The surface this nanobody covers is a set of neighboring strands, with the loops beside them, on a phage baseplate plug family protein from Enterobacterales. It mixes greasy, polar and charged side chains.

The target sequence: MTSSVSRLPLTTENQEFDSSISGVTYKFRLLWRGEFWTLDMMDSSGDAIINGIPLVTGVDLLGQYAHLSLGFSLYVINSTGDDDPTDTTLGVTSNLYIVTE

The starting nanobody: EVQLAESGGGLVEPGGSLRLSCAASGRDFYTVIMGWGRQAPGKQRELVATIDPDGRDNYVDSVKGRFTISRDNAKNTVYLQMNSLKPEDTAVYYCNAKTLDGDSEWVASWGQGTQVTVSS

Predicted complex (target, then binder):
């Protein structure tokens, strides 16, 4: 069995968008907090699932939420180093990846 | 573990071209970021070019317009087309990859390197 990896297309601006993952539609919101980014995840109706996940590089952002049984993982990967995403690097060199089984 | 095998280095005249290849192999992995770094004598290794699974590339300024990175996702292979080579491009070129293994563990790897020499 091989994991499937896809990129969430982000920009360097605060943003909100829908994404379908394994047939389930989620709403994502990315907010710059002055020194770091946060991710909010909502269901298709806009009801919150998880708010305020800090974007840190190289770890499963959903690792503390295994009890939600979401069926995918989220990673930030920096193509040029190990720094966390900034307001100039998100969607450029620091990208958010969805990993599904 | 993921293993990286570079090829395509050699001796070339200034203004010439070379194409480097790097194949990633191993069990149960997915290659997310592939790239090339280089290390000239007496200098630290520097990243030269990177490419993500969607083909989005990045280059350091010193090679923009001369080098082109590409990848074949089905073969887990990355290429570096180096045109208009200059003596200052002389270095050992290393393949670089950030991969996800079958246990969702991230691994950053470098190859053993291939020598590129640009000289009359």
């Amino acid at each position: 069995m091989t994991s499937s990896v896809s990129r969430l297309p982000l920009t360097t601006e605060n943003q909100e968008f829908d994404s379908s993952i394994s047939g389930v539609t989620y709403k994502f919101r990315l907010l710059w907090r002055g020194e770091f980014w946060t991710l909010d995840m909502m269901d298709s109706s806009g009801d919150a699932i998880i708010n305020g996940i800090p974007l840190v590089t190289g770890v499963d952002l959903l690792g503390q939420y295994a009890h939600l049984s979401l069926g995918f993982s989220l990673y930030v990967i920096n193509s040029t180093g190990d720094d966390d995403p900034t307001d100039t690097t998100l969607g450029v060199t620091s990208n958010l990846y969805i990993v599904t089984e | 573990e993921v293993q990286l095998a570079e090829s395509g280095g050699g001796l070339v005249e200034p203004g010439g071209s070379l194409r480097l290849s790097c194949a990633a192999s191993g069990r149960d992995f997915y290659t997310v970021i592939m790239g090339w770094g280089r290390q000239a004598p007496g200098k630290q290794r520097e990243l030269v070019a990177t490419i993500d699974p969607d083909g989005r590339d990045n280059y350091v300024d010193s090679v923009k317009g001369r080098f082109t990175i590409s990848r074949d996702n089905a073969k887990n292979t990355v290429y570096l087309q180096m045109n208009s080579l200059k003596p200052e491009d002389t270095a050992v070129y290393y393949c670089n990859a950030k991969t996800l293994d079958g246990d969702s563990e991230w691994v950053a790897s470098w190859g053993q390197g291939t020598q590129v020499t640009v000289s009359s």

The strands include target residues Val5, Arg7, Tyr75, Ile77, Tyr97 and Val99, and the loops include Ser3, Ser79, Thr80 and Val92. Numbering runs sequentially along each chain, without an antibody scheme. Every structure and outcome here is computed, and none has been tested by experiment.

Each variant is compared with the parent sequence, the best design so far. Edits are always in the binder, whose variable loops are called CDR1, CDR2 and CDR3. The starting nanobody has no reliable placement on the target, so its contacts are unknown.

What's the likely effect of S104E? This edit gives a small, polar CDR3 position more reach and a negative charge.

Result: Likely no real change in binding. The pose remains uncertain, and the parent sequence stays.

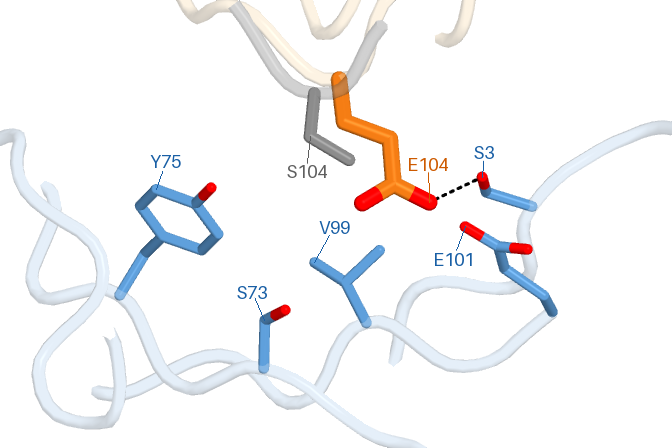
S104E near target Ser73, Tyr75 and Val99, with the old side chain in gray, the new one in orange and target residues in blue. These views use one predicted model apiece and draw its polar contacts as dashes; a bond that most other predictions lack is treated as absent in the text.

Might the K98L and S104N variant be expected to bind more poorly? It removes a positive charge from CDR3 and turns the same serine into an amide.

Result: Yes, poorer binding is expected. With no trustworthy pose, neither edit can be singled out, and both are dropped.

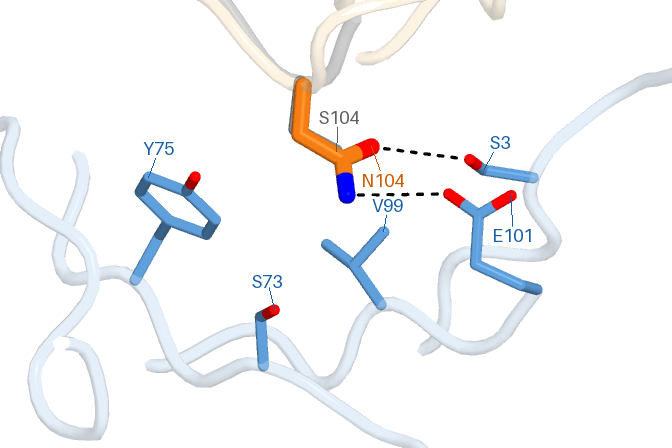
S104N with target Ser73, Tyr75 and Val99.

Would V32L strengthen the predicted grip? It lengthens a greasy CDR1 side chain by one carbon.

Result: No, the modelled grip weakens. The binder is still unplaced, so contacts cannot tell us why, and valine stays.

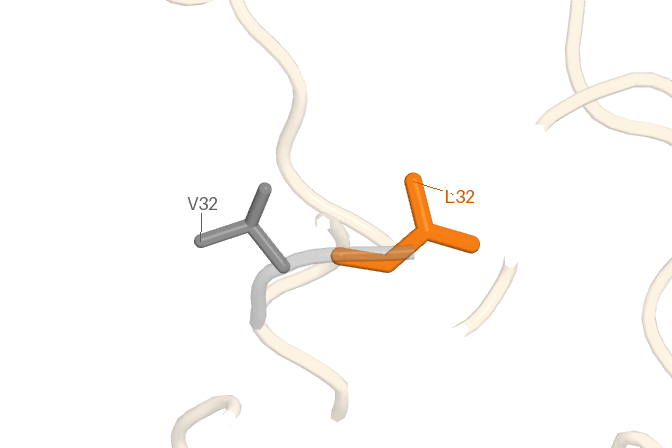
V32L, with the old binder laid onto the new pose and no target residue close enough to draw.

What's the likely effect of D54G with N58G? Both edits strip polar side chains from CDR2.

Result: Likely a loss in binding, so neither is kept. The glycines might loosen the loop, though there is no dependable pose to check this against.

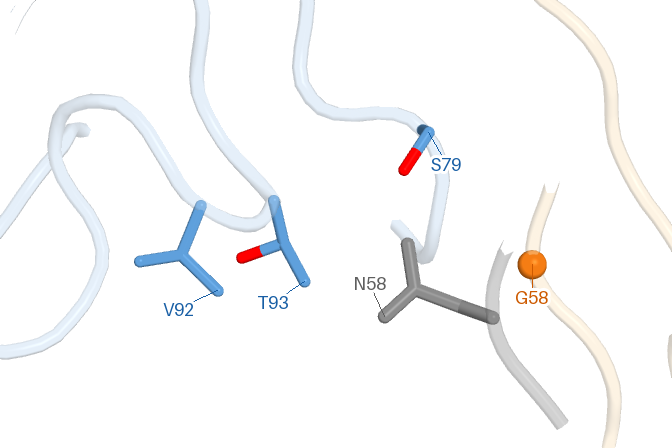
N58G with target Ser79, Val92 and Thr93.

Might the V32F, R56A and K98D variant be expected to bind more poorly? It adds a ring to CDR1, removes a CDR2 charge and reverses one in CDR3.

Result: Yes, it should bind less well, and it is discarded. Both variants that replace binder Lys98 fare worse, but each carries other edits and neither finds a clear pose.

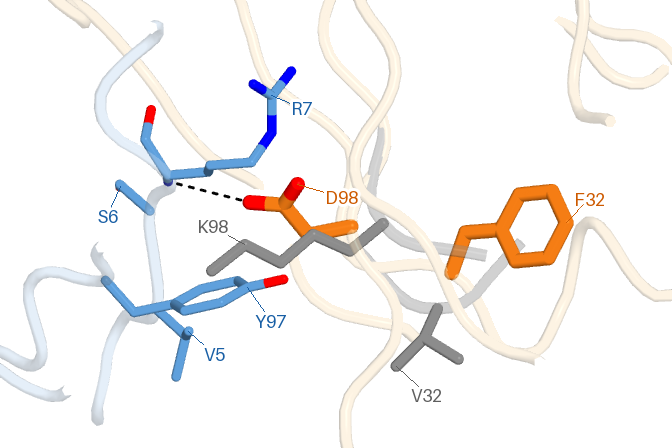
K98D and V32F with target Val5, Arg7 and Tyr97, the old binder laid onto the new pose.

Would I33M tighten the predicted hold? In CDR1, it trades a branched side chain for a flexible one.

Result: No, the computed hold is weaker. The placement is too doubtful to supply a reason, and isoleucine remains.

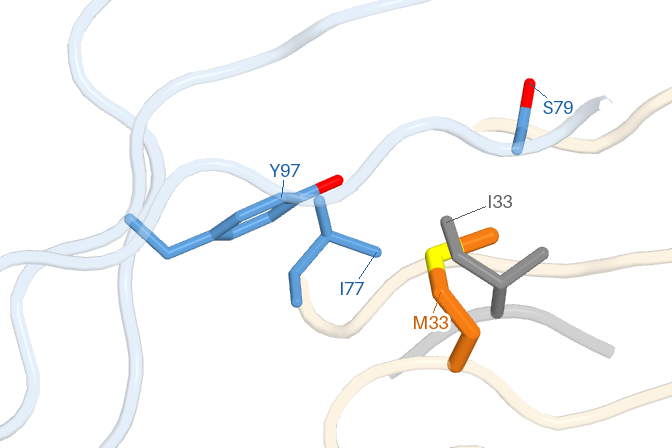
I33M with target Ile77, Ser79 and Tyr97.

What's the likely effect of V32A with P53Y? One shrinks a CDR1 side chain, and the other replaces a rigid CDR2 proline with a large aromatic.

Result: Likely little change, with the pose still unresolved. The edits could be neutral or could cancel out, and neither is adopted.

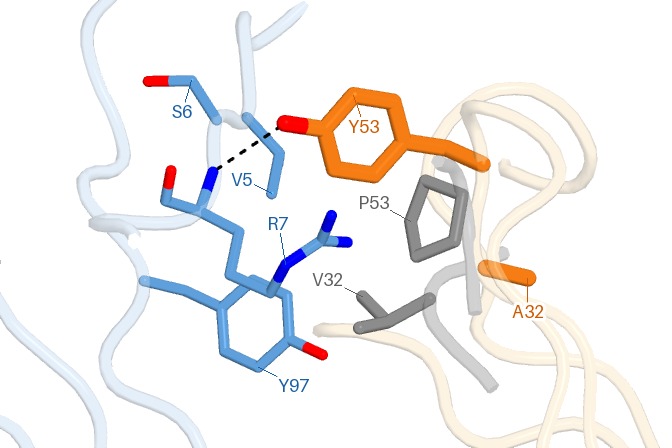
P53Y and V32A with target Val5, Arg7 and Tyr97.

Might the Y30F variant be expected to bind more poorly? It takes the hydroxyl off a CDR1 ring.

Result: No; binding should be similar. The binder still has no definite position, and the parent sequence stands.

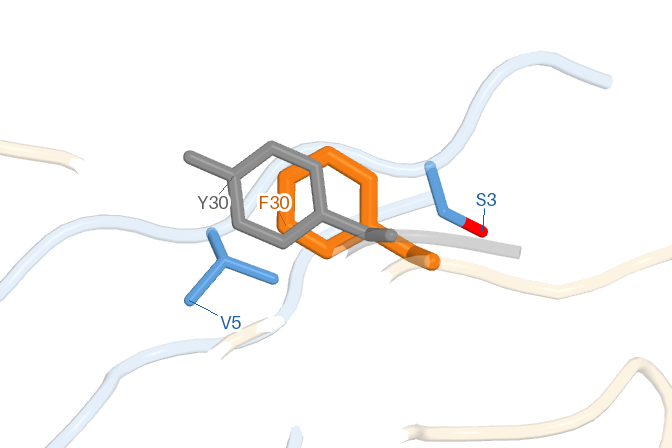
Y30F with target Ser3 and Val5.

Would S104G improve the predicted grip? It removes this CDR3 side chain altogether.

Result: No, modelled binding stays roughly where it was. Like glutamate, glycine here fails to settle the pose and is set aside.

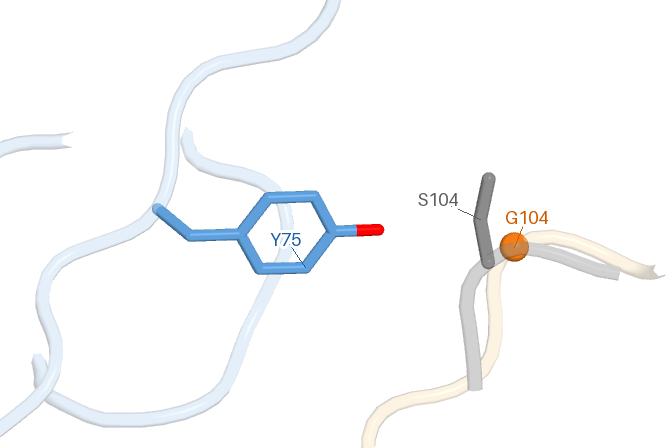
S104G with target Tyr75.

What's the likely effect of Y30W? It enlarges the CDR1 aromatic to a double ring.

Result: Likely no real change. The extra surface brings no convincing placement, so tyrosine stays.

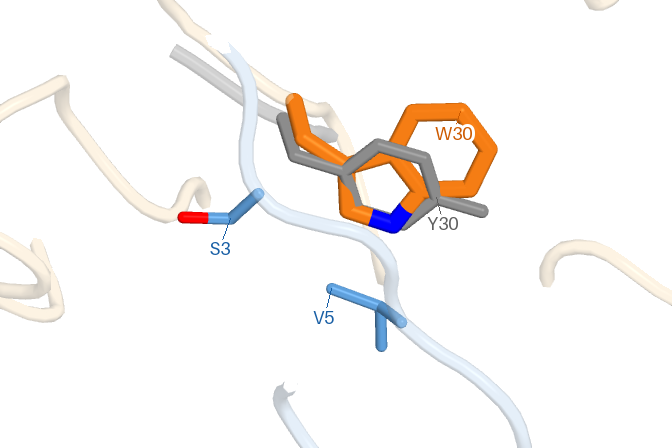
Y30W with target Ser3 and Val5.

Might the P53L variant be expected to bind more poorly? The CDR2 proline, whose contacts are unknown, gives way to a longer greasy side chain.

Result: No; it should bind better, and it becomes the parent sequence. A credible pose appears, with binder Leu53 resting against target Val5 and Tyr97. Leucine probably suits this hydrophobic patch. Simply losing proline may not be enough, since tyrosine here brought no gain, although it came paired with V32A.

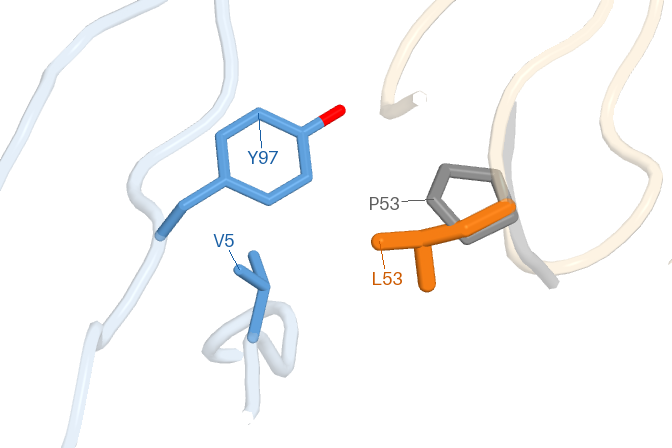
P53L with target Val5 and Tyr97.

Would D52E strengthen the predicted grip? Binder Asp52, in CDR2, only grazes target Arg7 and Tyr97, and glutamate reaches one carbon farther.

Result: No, the modelled grip weakens, and aspartate stays. Glu52 does form a salt bridge with target Arg7 and hydrogen bonds to Asn95 and Tyr97. However, binder Leu53 loses target Tyr97, and binder Arg56 shifts from target Arg7 to Val92. The longer acid may gain its bonds at the expense of the loop's overall fit.

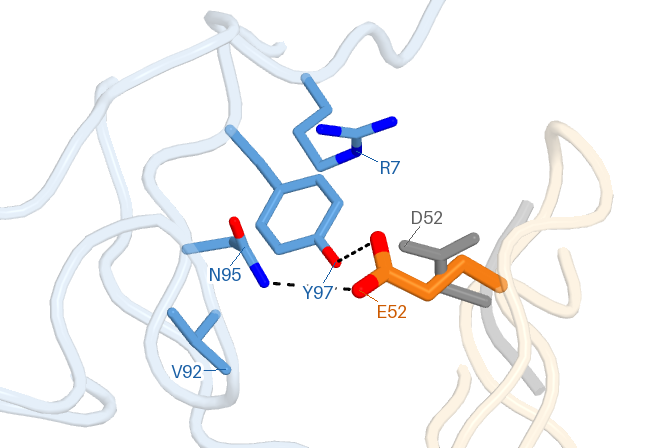
D52E with target Arg7, Asn95 and Tyr97.

What's the likely effect of D54W with S104E? Binder Asp54 has a salt bridge to target Arg7, while binder Ser104 makes a backbone hydrogen bond with target Tyr75.

Result: Likely a gain in binding, and both edits carry forward. Trp54 lies across target Val5, Ser6, Arg7 and Tyr97, though binder Leu53 slips off Tyr97. Glu104 hydrogen bonds to target Ser73 and Tyr75 and leans on Tyr75 and Val99, despite the like charge of nearby Asp60. Binder Tyr30 and Asn58 also gain hydrogen bonds, to the target backbone at Ser3 and Val92 respectively.

Broader contact plausibly outweighs the lost salt bridge. S104E alone was neutral earlier, but in an unplaced binder, so the credit cannot be divided.

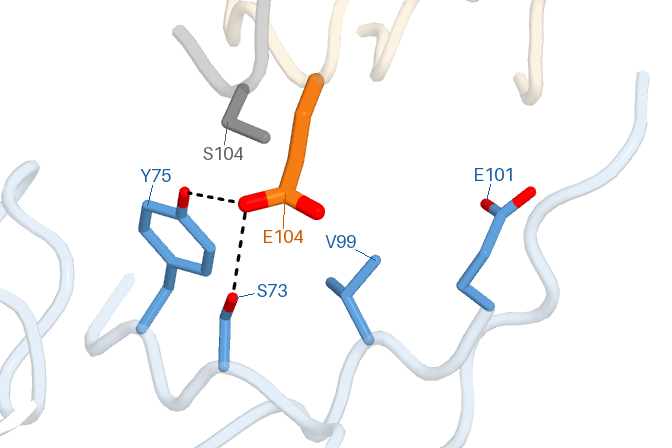
S104E with target Ser73, Tyr75 and Val99.

Might the L100I variant be expected to bind more poorly? Binder Leu100, in CDR3, sits against target Val5 and Val99, and isoleucine moves its branch closer to the backbone.

Result: Yes, poorer binding is expected, so leucine stays. Ile100 touches the same valines, but binder Tyr30 loses its bond to target Ser3 and binder Asn58 lets go of target Val92. The altered shape may nudge the whole binder enough to disturb distant contacts.

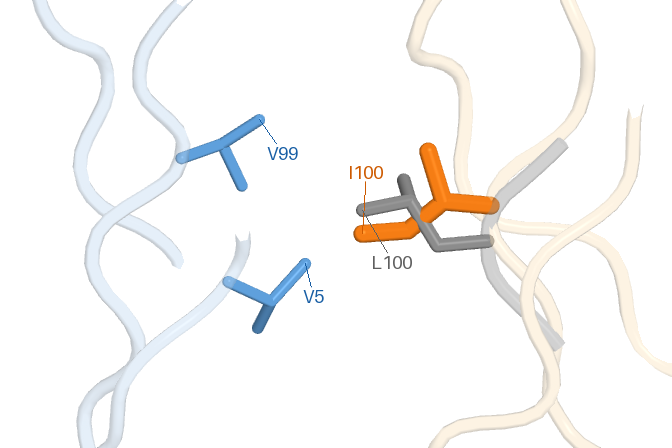
L100I with target Val5 and Val99.

Would Y30H, W54G and G102F together strengthen the predicted grip? Binder Tyr30 touches target Met1, Ser4 and Val5 and bonds to the Ser3 backbone. Binder Trp54 covers target Val5 through Arg7 plus Tyr97, and binder Gly102 just brushes target Met1.

Result: Yes, computed binding strengthens, and this is the new parent sequence. His30 keeps Val5 and the backbone bond, and also bonds to the Ser3 side chain. Gly54 scarcely reaches Arg7, and Phe102 finds no lasting partner. Binder Asp52 now nestles against target Arg7 and Tyr97, hydrogen bonding to the tyrosine, while binder Leu100, Glu104 and Trp106 each give up some packing.

Removing tryptophan may make room for Asp52, and histidine may suit the polar serine, but no variant separates these effects.

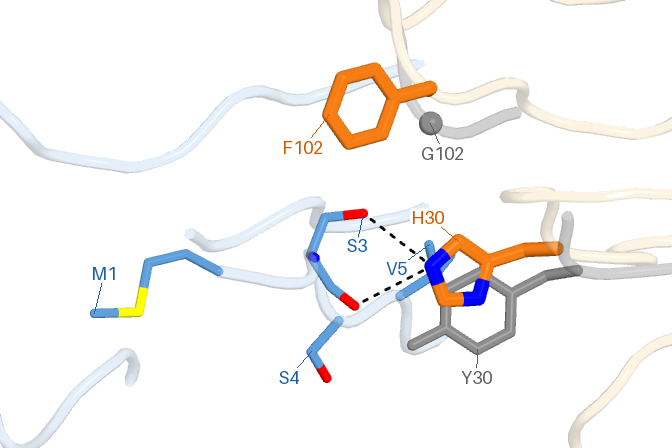
Y30H and G102F with target Met1, Ser3, Ser4 and Val5.

What's the likely effect of R56L? Binder Arg56, in CDR2, hydrogen bonds to the backbone of target Gly91 and sits close to the positive charge of target Arg7.

Result: Likely a gain in binding, and the edit is kept. Leu56 gives up the hydrogen bond and packs against Arg7. It probably helps by removing repulsion and offering a greasy surface to the arginine's hydrocarbon stem. R56A also removed this charge, but its poorer variant had other edits and no settled pose.

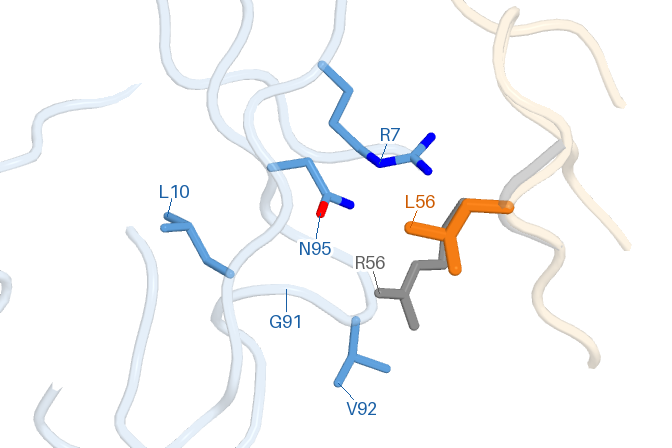
R56L with target Arg7, Gly91 and Val92.

Might the E105P variant be expected to bind more poorly? Binder Glu105, in CDR3, has no consistent contact with the target.

Result: Yes, weaker binding is expected, and glutamate remains. Pro105 only skims target Tyr75. Its neighbor Glu104 moves away from target Asp60 but loses its bond to Ser73, and binder Asn58 stops packing against target Val92. Proline's constrained backbone probably reshapes the loop, so even a position that touches nothing can matter.

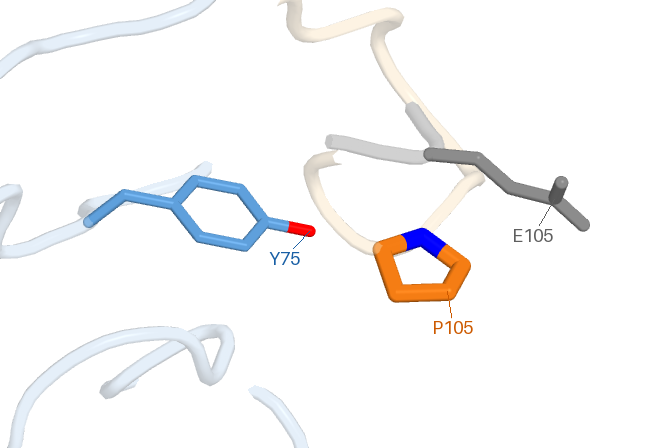
E105P with target Tyr75.

Would N58W with D101M strengthen the predicted grip? Binder Asn58 bonds to the backbone of target Val92 and touches Val92 and Thr93. Binder Asp101, in CDR3, has no regular partner.

Result: No, modelled binding stays about level, and the parent sequence holds. Trp58 leaves Val92 and lies against target Thr80 and Thr93, while Met101 stays out of contact. Binder Lys98 gains a salt bridge to target Asp82. The gains and losses may simply balance.

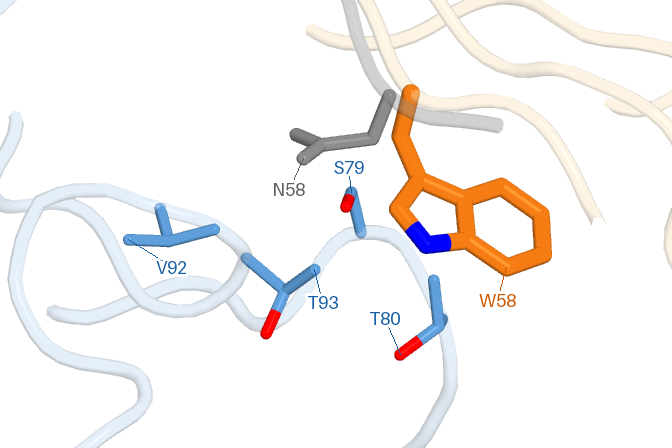
N58W with target Thr80, Val92 and Thr93.

What's the likely effect of D103G? It removes a CDR3 acid that makes no sustained contact with the target.

Result: Likely no real change, and the edit is not kept. Gly103 is also out of contact, suggesting that this side chain contributes little.

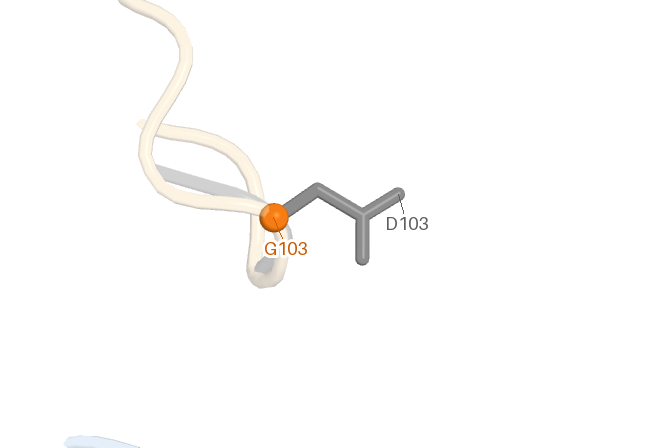
D103G, with no target residue close enough to draw.

The best design overall is the R56L variant, which differs from the start by Y30H, P53L, D54G, R56L, G102F and S104E. Its predicted binding is far better than the starting nanobody's, and its interface is modelled with confidence.

Its sequence: EVQLAESGGGLVEPGGSLRLSCAASGRDFHTVIMGWGRQAPGKQRELVATIDLGGLDNYVDSVKGRFTISRDNAKNTVYLQMNSLKPEDTAVYYCNAKTLDFDEEWVASWGQGTQVTVSS

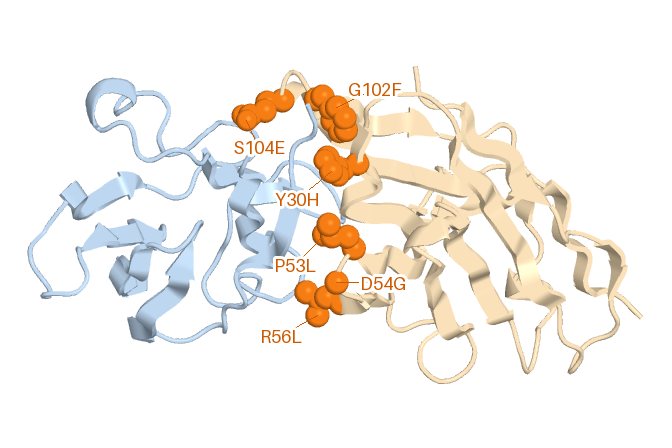
The whole final complex, with the target in pale blue, the binder in pale orange and side chains that differ from the start as orange spheres.

So what does this target want? The predictions favor hydrophobic cover for its strands. Binder Leu53 meets target Val5 and Tyr97, with binder Val32 also on Tyr97. Binder Leu100 meets target Val99, Trp106 meets target Tyr75 and Ile77, and Ile33 meets target Ile77 and Ser79. Around target Arg7, they favor a short acid at binder position 52, where aspartate forms a salt bridge and also bonds to target Tyr97, and an uncharged, greasy neighbor at 56. Those two leucines, at 53 and 56, have the clearest support because each improved the prediction as a lone edit.

Polar partners complete the modelled interface, though their individual worth is less certain. Binder His30 bonds to target Ser3, Thr50 to target Ser79, and Glu104 to target Ser73 and Tyr75. Binder Asn58 reaches the target backbone at Val92, and Lys98 reaches it at Asn78 and Gly81. From the framework, binder Leu47 rests on target Thr80.

The predictions argue against a positive charge beside target Arg7, a longer acid at binder position 52, isoleucine at 100 and proline at 105. They also disfavored leucine at 32 and methionine at 33, before any pose had settled. Above all, they favor edits that fit the whole interface, since a side chain can keep or add contacts while the design as a whole gets worse.